# Substitutions in a minibinder against a Trueperaceae BFN domain-containing protein

Target sequence: MIAASLEDIAVAGDGNQFLALLKTDAGSILPIFIDAFQAISISAGRSGDDPGRPMTHDLILSMIELFGAKIDRIEITDIVEGVYFAMLVIERQGVNFEIDARPSDALAVAVRSQAPILIAEHVVEQNALVDDYGGNAFEA

Starting binder, 71 residues: SEEEEEEAERDAELARRFLEIAYRALDEAERHPGEPGYMSIDQARLMLRIMKSFARAYIPDEEEVERLLNR

Predicted complex (target, then binder):
Amino acid sequence: MIAASLEDIAVAGDGNQFLALLKTDAGSILPIFIDAFQAISISAGRSGDDPGRPMTHDLILSMIELFGAKIDRIEITDIVEGVYFAMLVIERQGVNFEIDARPSDALAVAVRSQAPILIAEHVVEQNALVDDYGGNAFEA
Amino acid sequence: SEEEEEEAERDAELARRFLEIAYRALDEAERHPGEPGYMSIDQARLMLRIMKSFARAYIPDEEEVERLLNR
Repeated sequence: MIAASLEDIAVAGDGNQFLALLKTDAGSILPIFIDAFQAISISAGRSGDDPGRPMTHDLILSMIELFGAKIDRIEITDIVEGVYFAMLVIERQGVNFEIDARPSDALAVAVRSQAPILIAEHVVEQNALVDDYGGNAFEA
Repeated sequence: SEEEEEEAERDAELARRFLEIAYRALDEAERHPGEPGYMSIDQARLMLRIMKSFARAYIPDEEEVERLLNR
């Protein structure tokens, strides 16, 4: 597993597509397509602002915390036929729970909980853009 | 110990309650797709997966768990 952070959310394809840009500790960028609604949720959780649509990922996190659990980390675990897979790792009293999640939902939870983001090595090796400042073609 | 048994009973009851909440959230999401103020179906399914995982871990009666998870 390779540590990463959410670098930015970029607009692509006529302004109709969005990319979550994950920067690895090695400096490469893994772009993950997300829809506009998902981009709004992730952006809101990242800034801490009240977006007027706060409820779903905040509610999920609140339920986890009320159960006495916390988000330990999220993992981008695989890509199959162009679809990325993620896992939400929840910890309670030393026990880990591994929950399949869409990458967009996992990221939205991670930004709100400040959970570590990890990416499987084969996913980075096969799909990340190899460039220190890659993506000058992306708009912030 | 008595304290450990009481905590286990509280954990099981909490797991049951949260699982029920997750099922209701999914039911409401399915009846109100795309409506403001409701979870999306995918998000409600995520919450349900989380609460099912807790139910498997904290509800000791295997027959009860099987019944609750196969609704």

The target is a BFN domain-containing protein from Trueperaceae. Its site combines helical residues (T56, H57, I60, M63, I64, L66, F67, D105), strand residues (L88, I90, R92, F97, I99, D100, A101) and loop residues (A69, Q93, R102). The binder meets it with helix 1, helix 2 and the loop between them.

All structures and outcomes here come from computation, not from experiment. Each round alters the current lead, initially the starting binder, and is compared with it.

## Round 1: E7D

Binder E7, in helix 1, hydrogen-bonds to target Q93. Predicted binding for E7D against the current lead is a tie, so the lead stays. The shorter aspartate has no persistent partner, suggesting that this hydrogen bond contributes little.

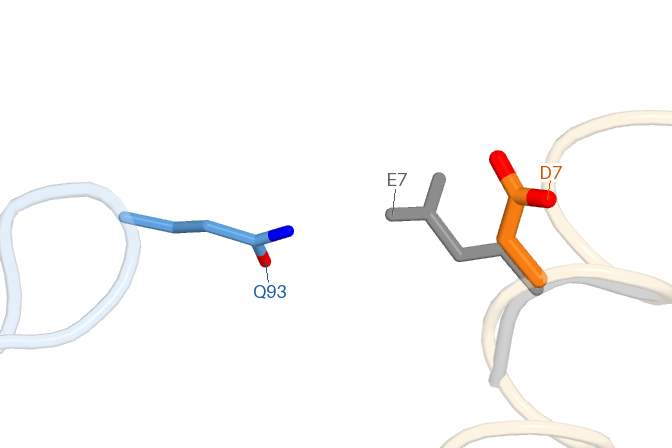
E7D beside target Q93, with the old side chain in gray, the new one in orange and target residues in blue. Each close-up shows one of several predicted models, with close polar atoms joined by dashes; only those that persist from model to model count as bonds in the text.

## Round 2: Y38F

Binder Y38, in the loop, makes no lasting contact with the target. With Y38F, predicted association is on par with the current lead, which is kept. F38 also stays off the interface, so the hydroxyl seems dispensable. Elsewhere, binder E7 loses target Q93 and binder L46 loses target I60, at no evident cost.

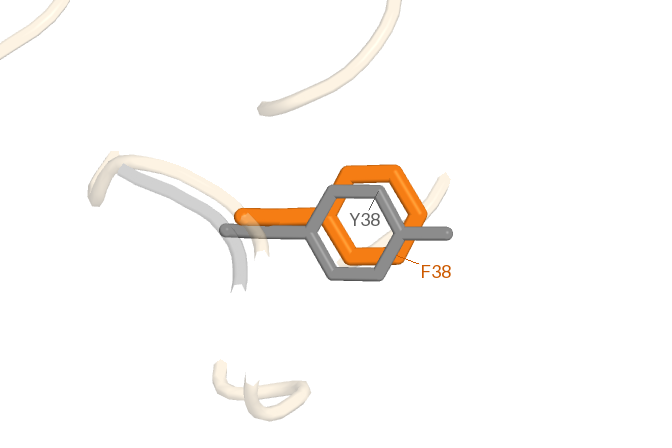
Y38F, with no target residue near enough to draw.

## Round 3: M47L

Binder M47, in helix 2, rests against target I60 and M63. M47L improves modelled engagement and becomes the current lead. Leucine keeps the same partners, while binder L46 loses target I60. The contacts do not explain the gain, though a less flexible side chain may suit this hydrophobic patch.

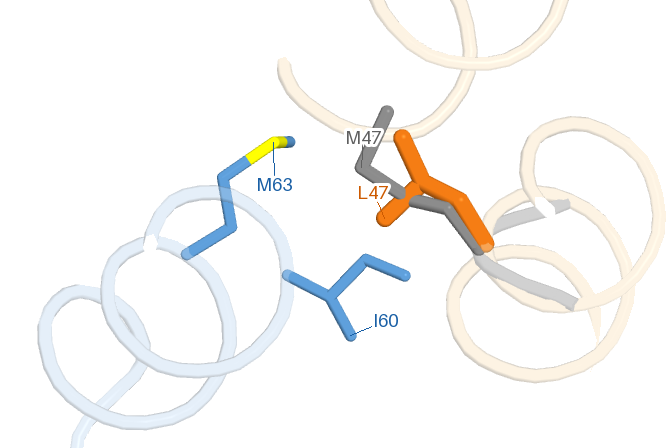
M47L with target I60 and M63.

## Round 4: L14F, A15L, Y58N

Binder L14 and A15 in helix 1 both touch target F67, and Y58 in helix 2 lies against target F67, R92 and F97. Together the substitutions weaken predicted binding and are dropped.

F14 only grazes target L66, while L15 and N58 contact target F67. Binder F18 loses that ring, binder D11 gains it, and binder F54 gains target I64. Removing the tyrosine's contacts with R92 and F97 is a plausible cost, but it is not isolated here.

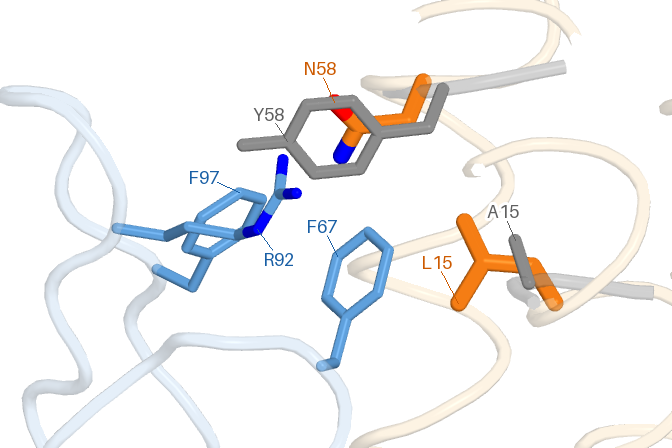
Y58N and A15L with target F67, R92 and F97.

## Round 5: F54V

Binder F54, in helix 2, sits among target F67, I90 and F97. The F54V variant's predicted hold is far looser than the current lead's, and it is discarded. No reliable bound arrangement emerges. Valine is probably too small to bridge the target's helix and strands as the ring does.

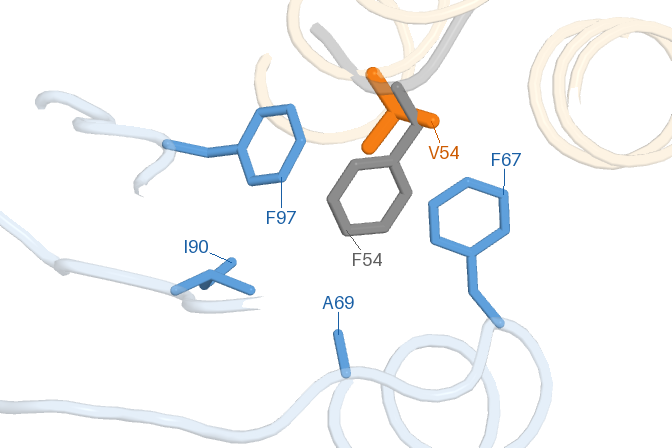
F54V with target F67, A69, I90 and F97.

## Round 6: F18L, D42S, L46I

Binder F18 in helix 1 contacts target M63, L66 and F67. In helix 2, D42 forms a salt bridge with target R102, and L46 touches target D105. The computed effect of the set on binding is unfavorable, and the lead stands.

L18 gives up target L66, S42 hydrogen-bonds to target R102, and I46 adds target A101. Binder Q43 gains a hydrogen bond to target H57, and binder R49 reaches target I99. The lost charge pair, or a β-branched residue in the helix, may outweigh these additions.

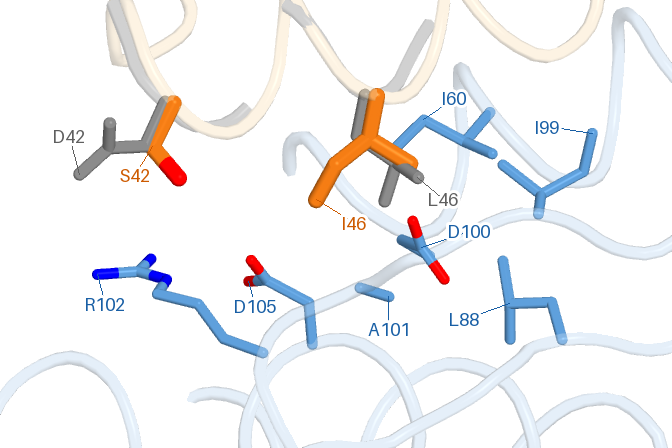
L46I and D42S near target A101, R102 and D105.

## Round 7: Y58L

Binder Y58 spans target F67, R92 and F97. Against Y58L, the predicted advantage goes to the current lead, which is retained. Leucine keeps only target F67, which binder M51 now also touches. Hydrophobicity alone appears insufficient: the tyrosine ring probably supplies the reach to the strands.

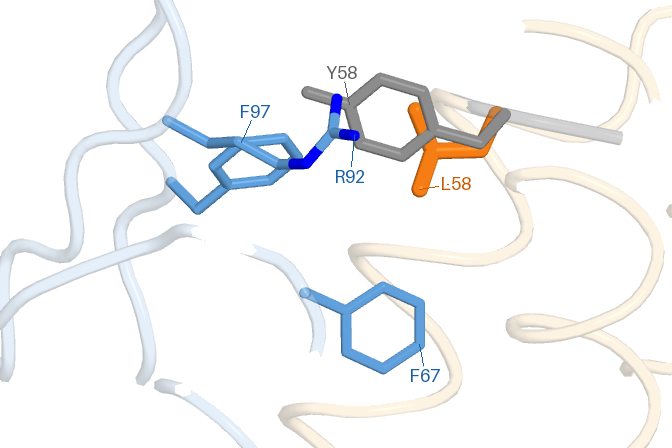
Y58L with target F67, R92 and F97.

## Round 8: F18L, S40P, R45E

Binder F18 lies against target M63, L66 and F67, loop residue S40 brushes target R102, and R45 in helix 2 has no stable partner. The variant's predicted association is favored, and all three substitutions join L47 in the current lead.

L18 retains target M63 and F67, P40 settles against target T56, and E45 stays off the interface. Proline may stiffen the loop while adding nonpolar contact, but no substitution can be credited alone. F18L was also part of round 6, so its companions evidently matter.

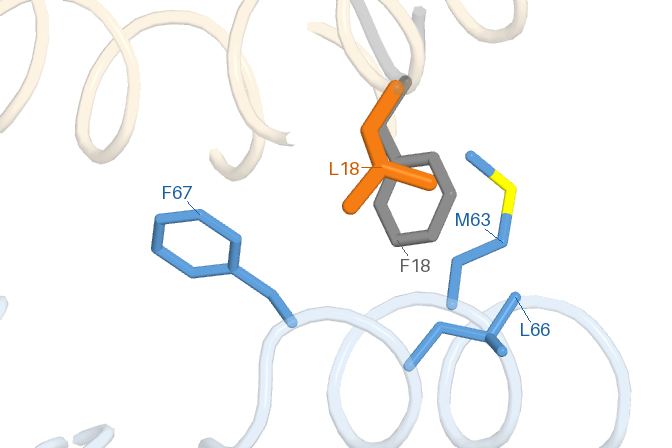
F18L with target M63, L66 and F67.

## Round 9: M39W, I50M, S53A

Binder loop residue M39 contacts target T56 and I60. In helix 2, I50 nestles among target I64, I90 and I99, and S53 skims target F97 and I99. Modelled engagement is greatly reduced, and the set is dropped.

W39 adds target L59, M50 adds target I60, and A53 remains marginal. Binder L46 gains target A101, but binder L47 loses target I60 and binder M51 loses target M63. The longer side chains may displace their neighbors from the target helix.

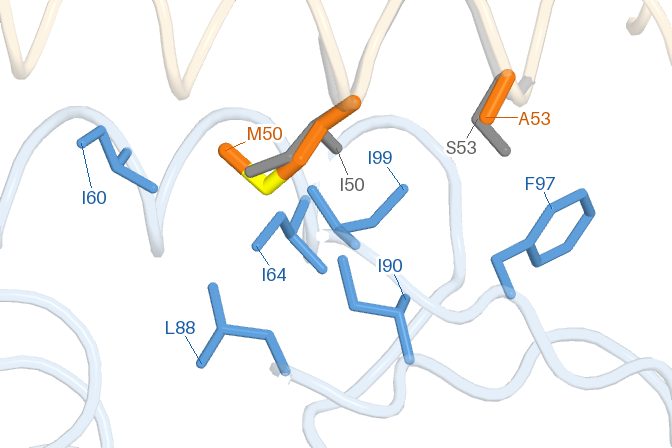
I50M and S53A near target I60, I64, I90, F97 and I99.

## Round 10: I50S

Binder I50 occupies the hollow lined by target I64, I90 and I99. I50S sharply weakens predicted binding, leaving the lead unchanged. The model cannot place this variant with confidence. A small polar serine would probably leave the hydrophobic hollow unfilled.

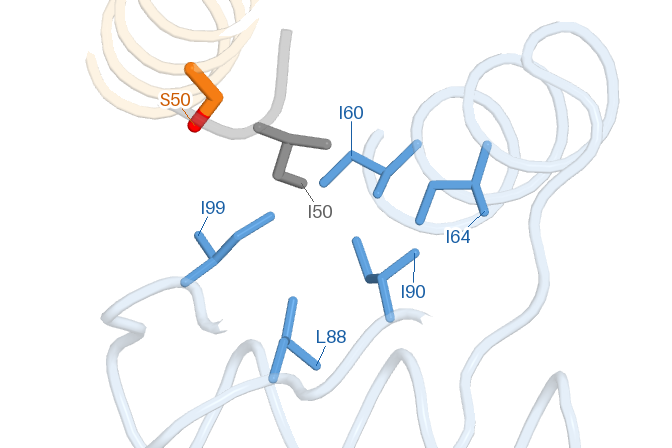
I50S with target I60, I64, L88, I90 and I99.

## Round 11: I50L

The same binder isoleucine, touching target I64, I90 and I99, now becomes its isomer. The I50L variant's predicted hold is much looser, and I50 stays. Leucine keeps target I64 and I99 but misses I90, while binder P40 gains target F37. Since size and hydrophobicity are preserved, the hollow appears to select for branching pattern as well.

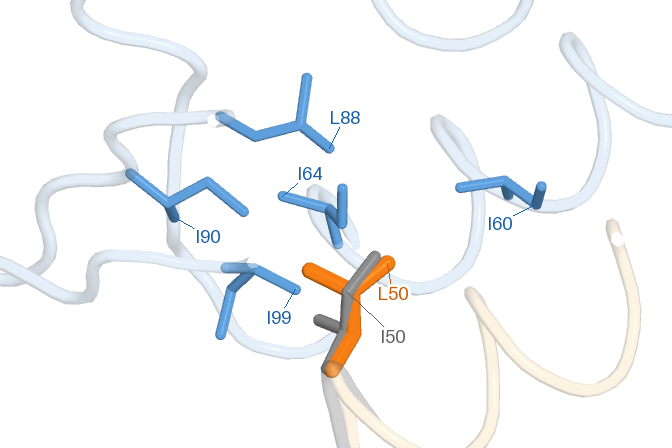
I50L with target I60, I64, L88, I90 and I99.

## Round 12: D11E, L18I, L47F

Binder D11, in helix 1, forms a salt bridge with target R92. Binder L18 contacts target M63 and F67, and L47 contacts target I60 and M63. The computed effect on binding is strongly unfavorable, and the lead is kept. No trustworthy complex is obtained, so contacts cannot locate the cause. Crowding by F47 and a salt bridge misaligned by the longer E11 are both possible.

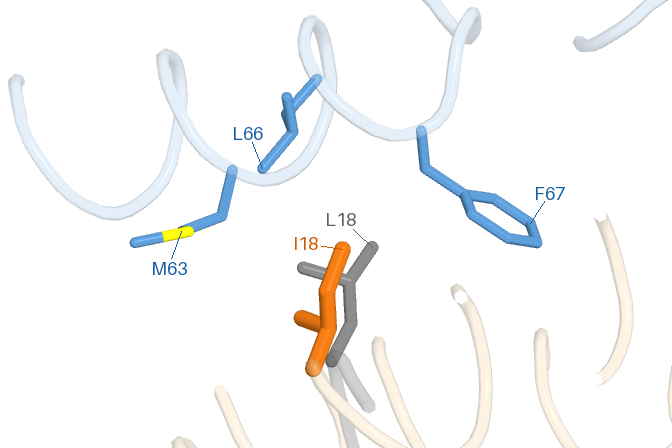
L18I with target M63, L66 and F67.

## Round 13: L18F, P40S, L47I

Binder L18 touches target M63 and F67, P40 touches target T56, and L47 touches target I60 and M63. The current lead has a large predicted advantage over this variant and remains.

F18 regains target L66, S40 leaves T56 for a faint contact with target R102, and I47 keeps leucine's partners. Binder M39 loses target I60, while binder L46 gains target A101. Partly reversing round 8 and moving the branch point at position 47 could each contribute.

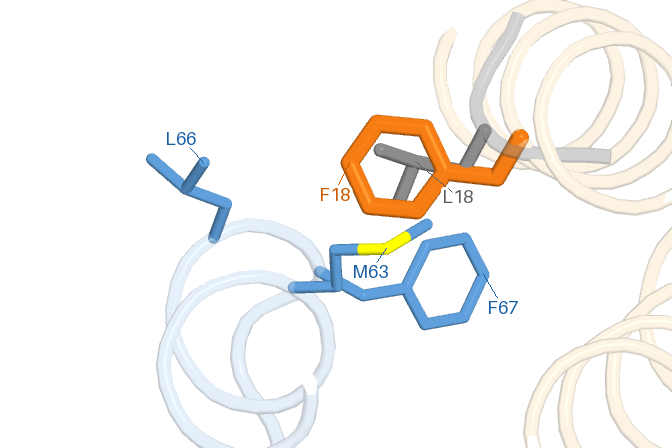
L18F with target M63, L66 and F67.

## Round 14: D11Q, L18I, R49M

Binder D11 pairs with target R92, L18 contacts target M63 and F67, and R49 in helix 2 hydrogen-bonds to the backbone of target D100. Predicted association is heavily disfavored, and the set is discarded.

Q11 makes only a hydrogen bond to R92, I18 adds target L66, and M49 trades the backbone bond for contact with target I99. The added nonpolar contact may not repay the lost polar interactions, although the effects are not separated.

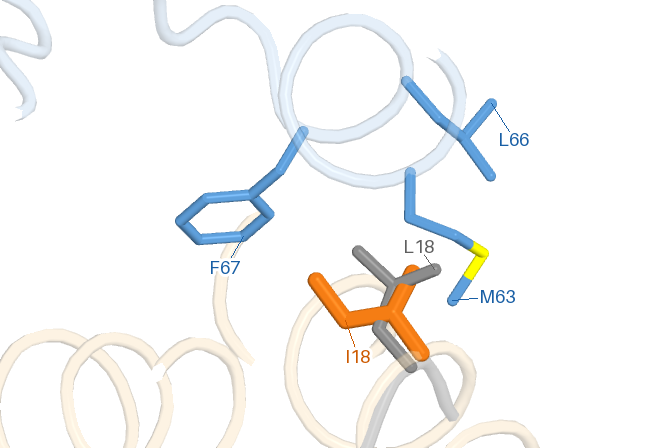
L18I with target M63, L66 and F67.

## Round 15: S53A

Binder S53 lightly touches target F97 and I99. With S53A, modelled engagement is comparable to the current lead's, and serine stays. Alanine makes the same marginal contacts, so the hydroxyl seems unimportant. This points to M39W, I50M or both as the cause in round 9.

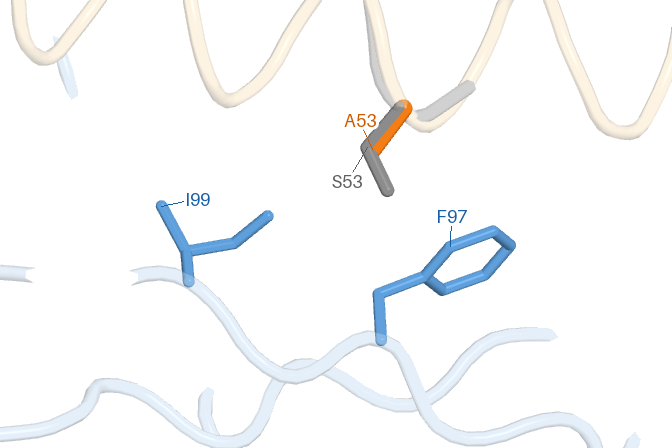
S53A with target F97 and I99.

## Round 16: D42E, Q43A, S53R

Binder D42 forms a salt bridge with target R102, Q43 in helix 2 rests against and hydrogen-bonds to target T56, and S53 skims target F97 and I99. The set leaves predicted binding about as it is and is not adopted.

E42 touches R102 without the salt bridge, and A43 only grazes target T56, I60 and R102. R53 contacts target I99 and hydrogen-bonds to the backbone of target E98. Binder L46 and R49 gain target A101 and I99, respectively. Gains along the strand may offset the losses.

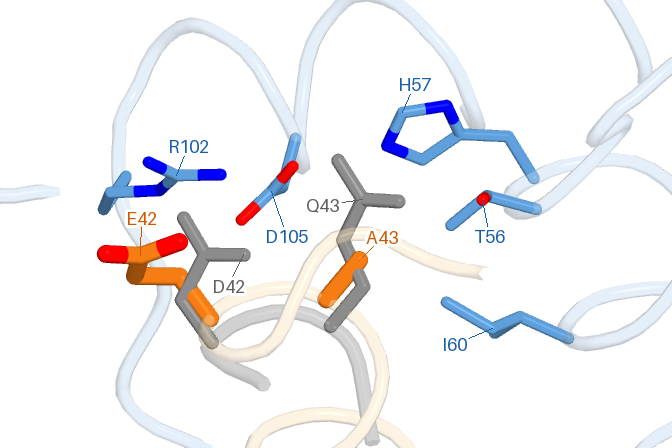
Q43A and D42E near target T56, I60 and R102.

## Round 17: Q43F, I50A, Y58Q

Binder Q43 hydrogen-bonds to target T56, I50 contacts target I64, I90 and I99, and Y58 contacts target F67, R92 and F97. The variant's predicted hold is far looser, and the lead stands. Its placement on the target is uncertain. Shrinking I50 and removing the Y58 ring echo rounds 10 and 7, so little can be inferred about Q43F.

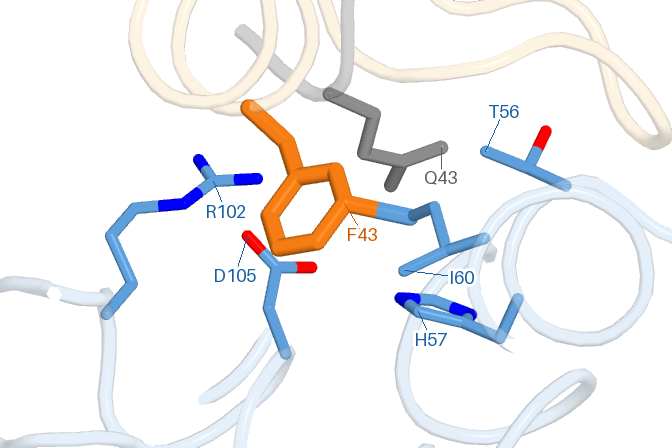
Q43F near target T56, H57, I60 and R102.

## Round 18: D11Y

Binder D11 makes the salt bridge to target R92. The computed effect of D11Y on binding is strongly unfavorable, and aspartate is retained. Tyrosine hydrogen-bonds to R92 and lies against both it and target F67, yet this does not compensate. Together with rounds 12 and 14, the result suggests a preference for a short, negatively charged side chain.

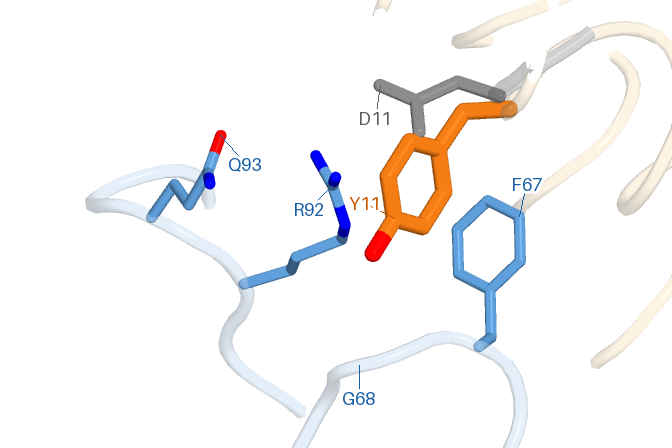
D11Y near target F67, R92 and Q93.

## Round 19: I21V, I50F, Y58R

Binder I21 in helix 1 contacts target M63, I50 sits among target I64, I90 and I99, and Y58 spans target F67, R92 and F97. The predicted advantage lies with the current lead by a wide margin, and the set is dropped. No dependable binding geometry is found. F50 may overfill the hollow and R58 may repel R92, while the role of I21V is unresolved.

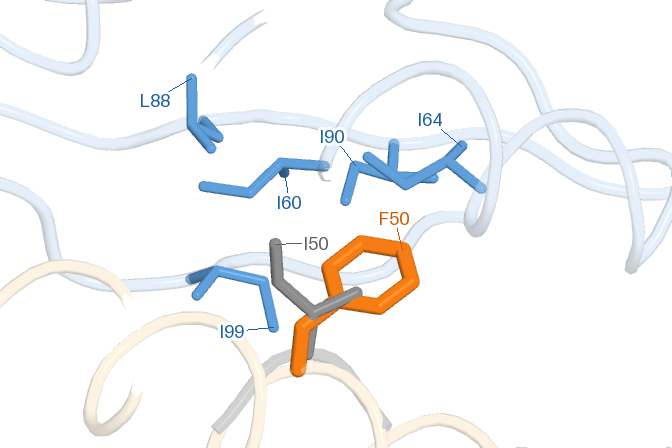
I50F, overlaid on the current lead's pose, with target I60, I64, L88, I90 and I99.

## The final design and the target's preferences

The best design is the round 8 variant, carrying F18L, S40P, R45E and M47L. Its interface is modelled with confidence, and its predicted binding is far better than that of the starting binder.

Final sequence: SEEEEEEAERDAELARRLLEIAYRALDEAERHPGEPGYMPIDQAELLLRIMKSFARAYIPDEEEVERLLNR

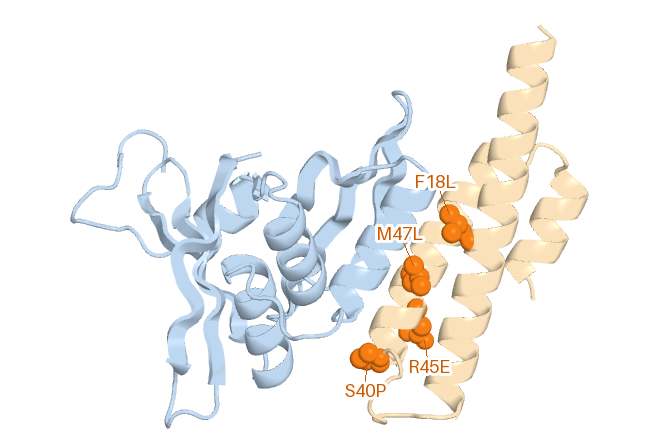
The final complex, with the target in pale blue, the binder in pale orange and side chains that differ from the start as orange spheres.

The predictions favor a closely fitted hydrophobic center on binder helix 2: isoleucine at 50 against target I64, I90 and I99, phenylalanine at 54 against target F67, A69, I90 and F97, and tyrosine at 58 across target F67, R92 and F97. Leucine is preferred to methionine at binder position 47, facing target I60 and M63. Binder L18, P40 and E45 are supported only as a group.

At the rim, the predictions favor a short acidic residue at binder position 11, opposite target R92. Binder D42 and R49 supply polar links to target R102 and D100, although neither was tested alone, and the D42 salt bridge can apparently be traded for other contacts. Binder positions 7, 38 and 53 tolerate conservative changes.

The changes to avoid, on these predictions, are resizing or reshaping binder I50, removing the rings at 54 and 58, and giving up the charge at 11, even in exchange for additional contacts.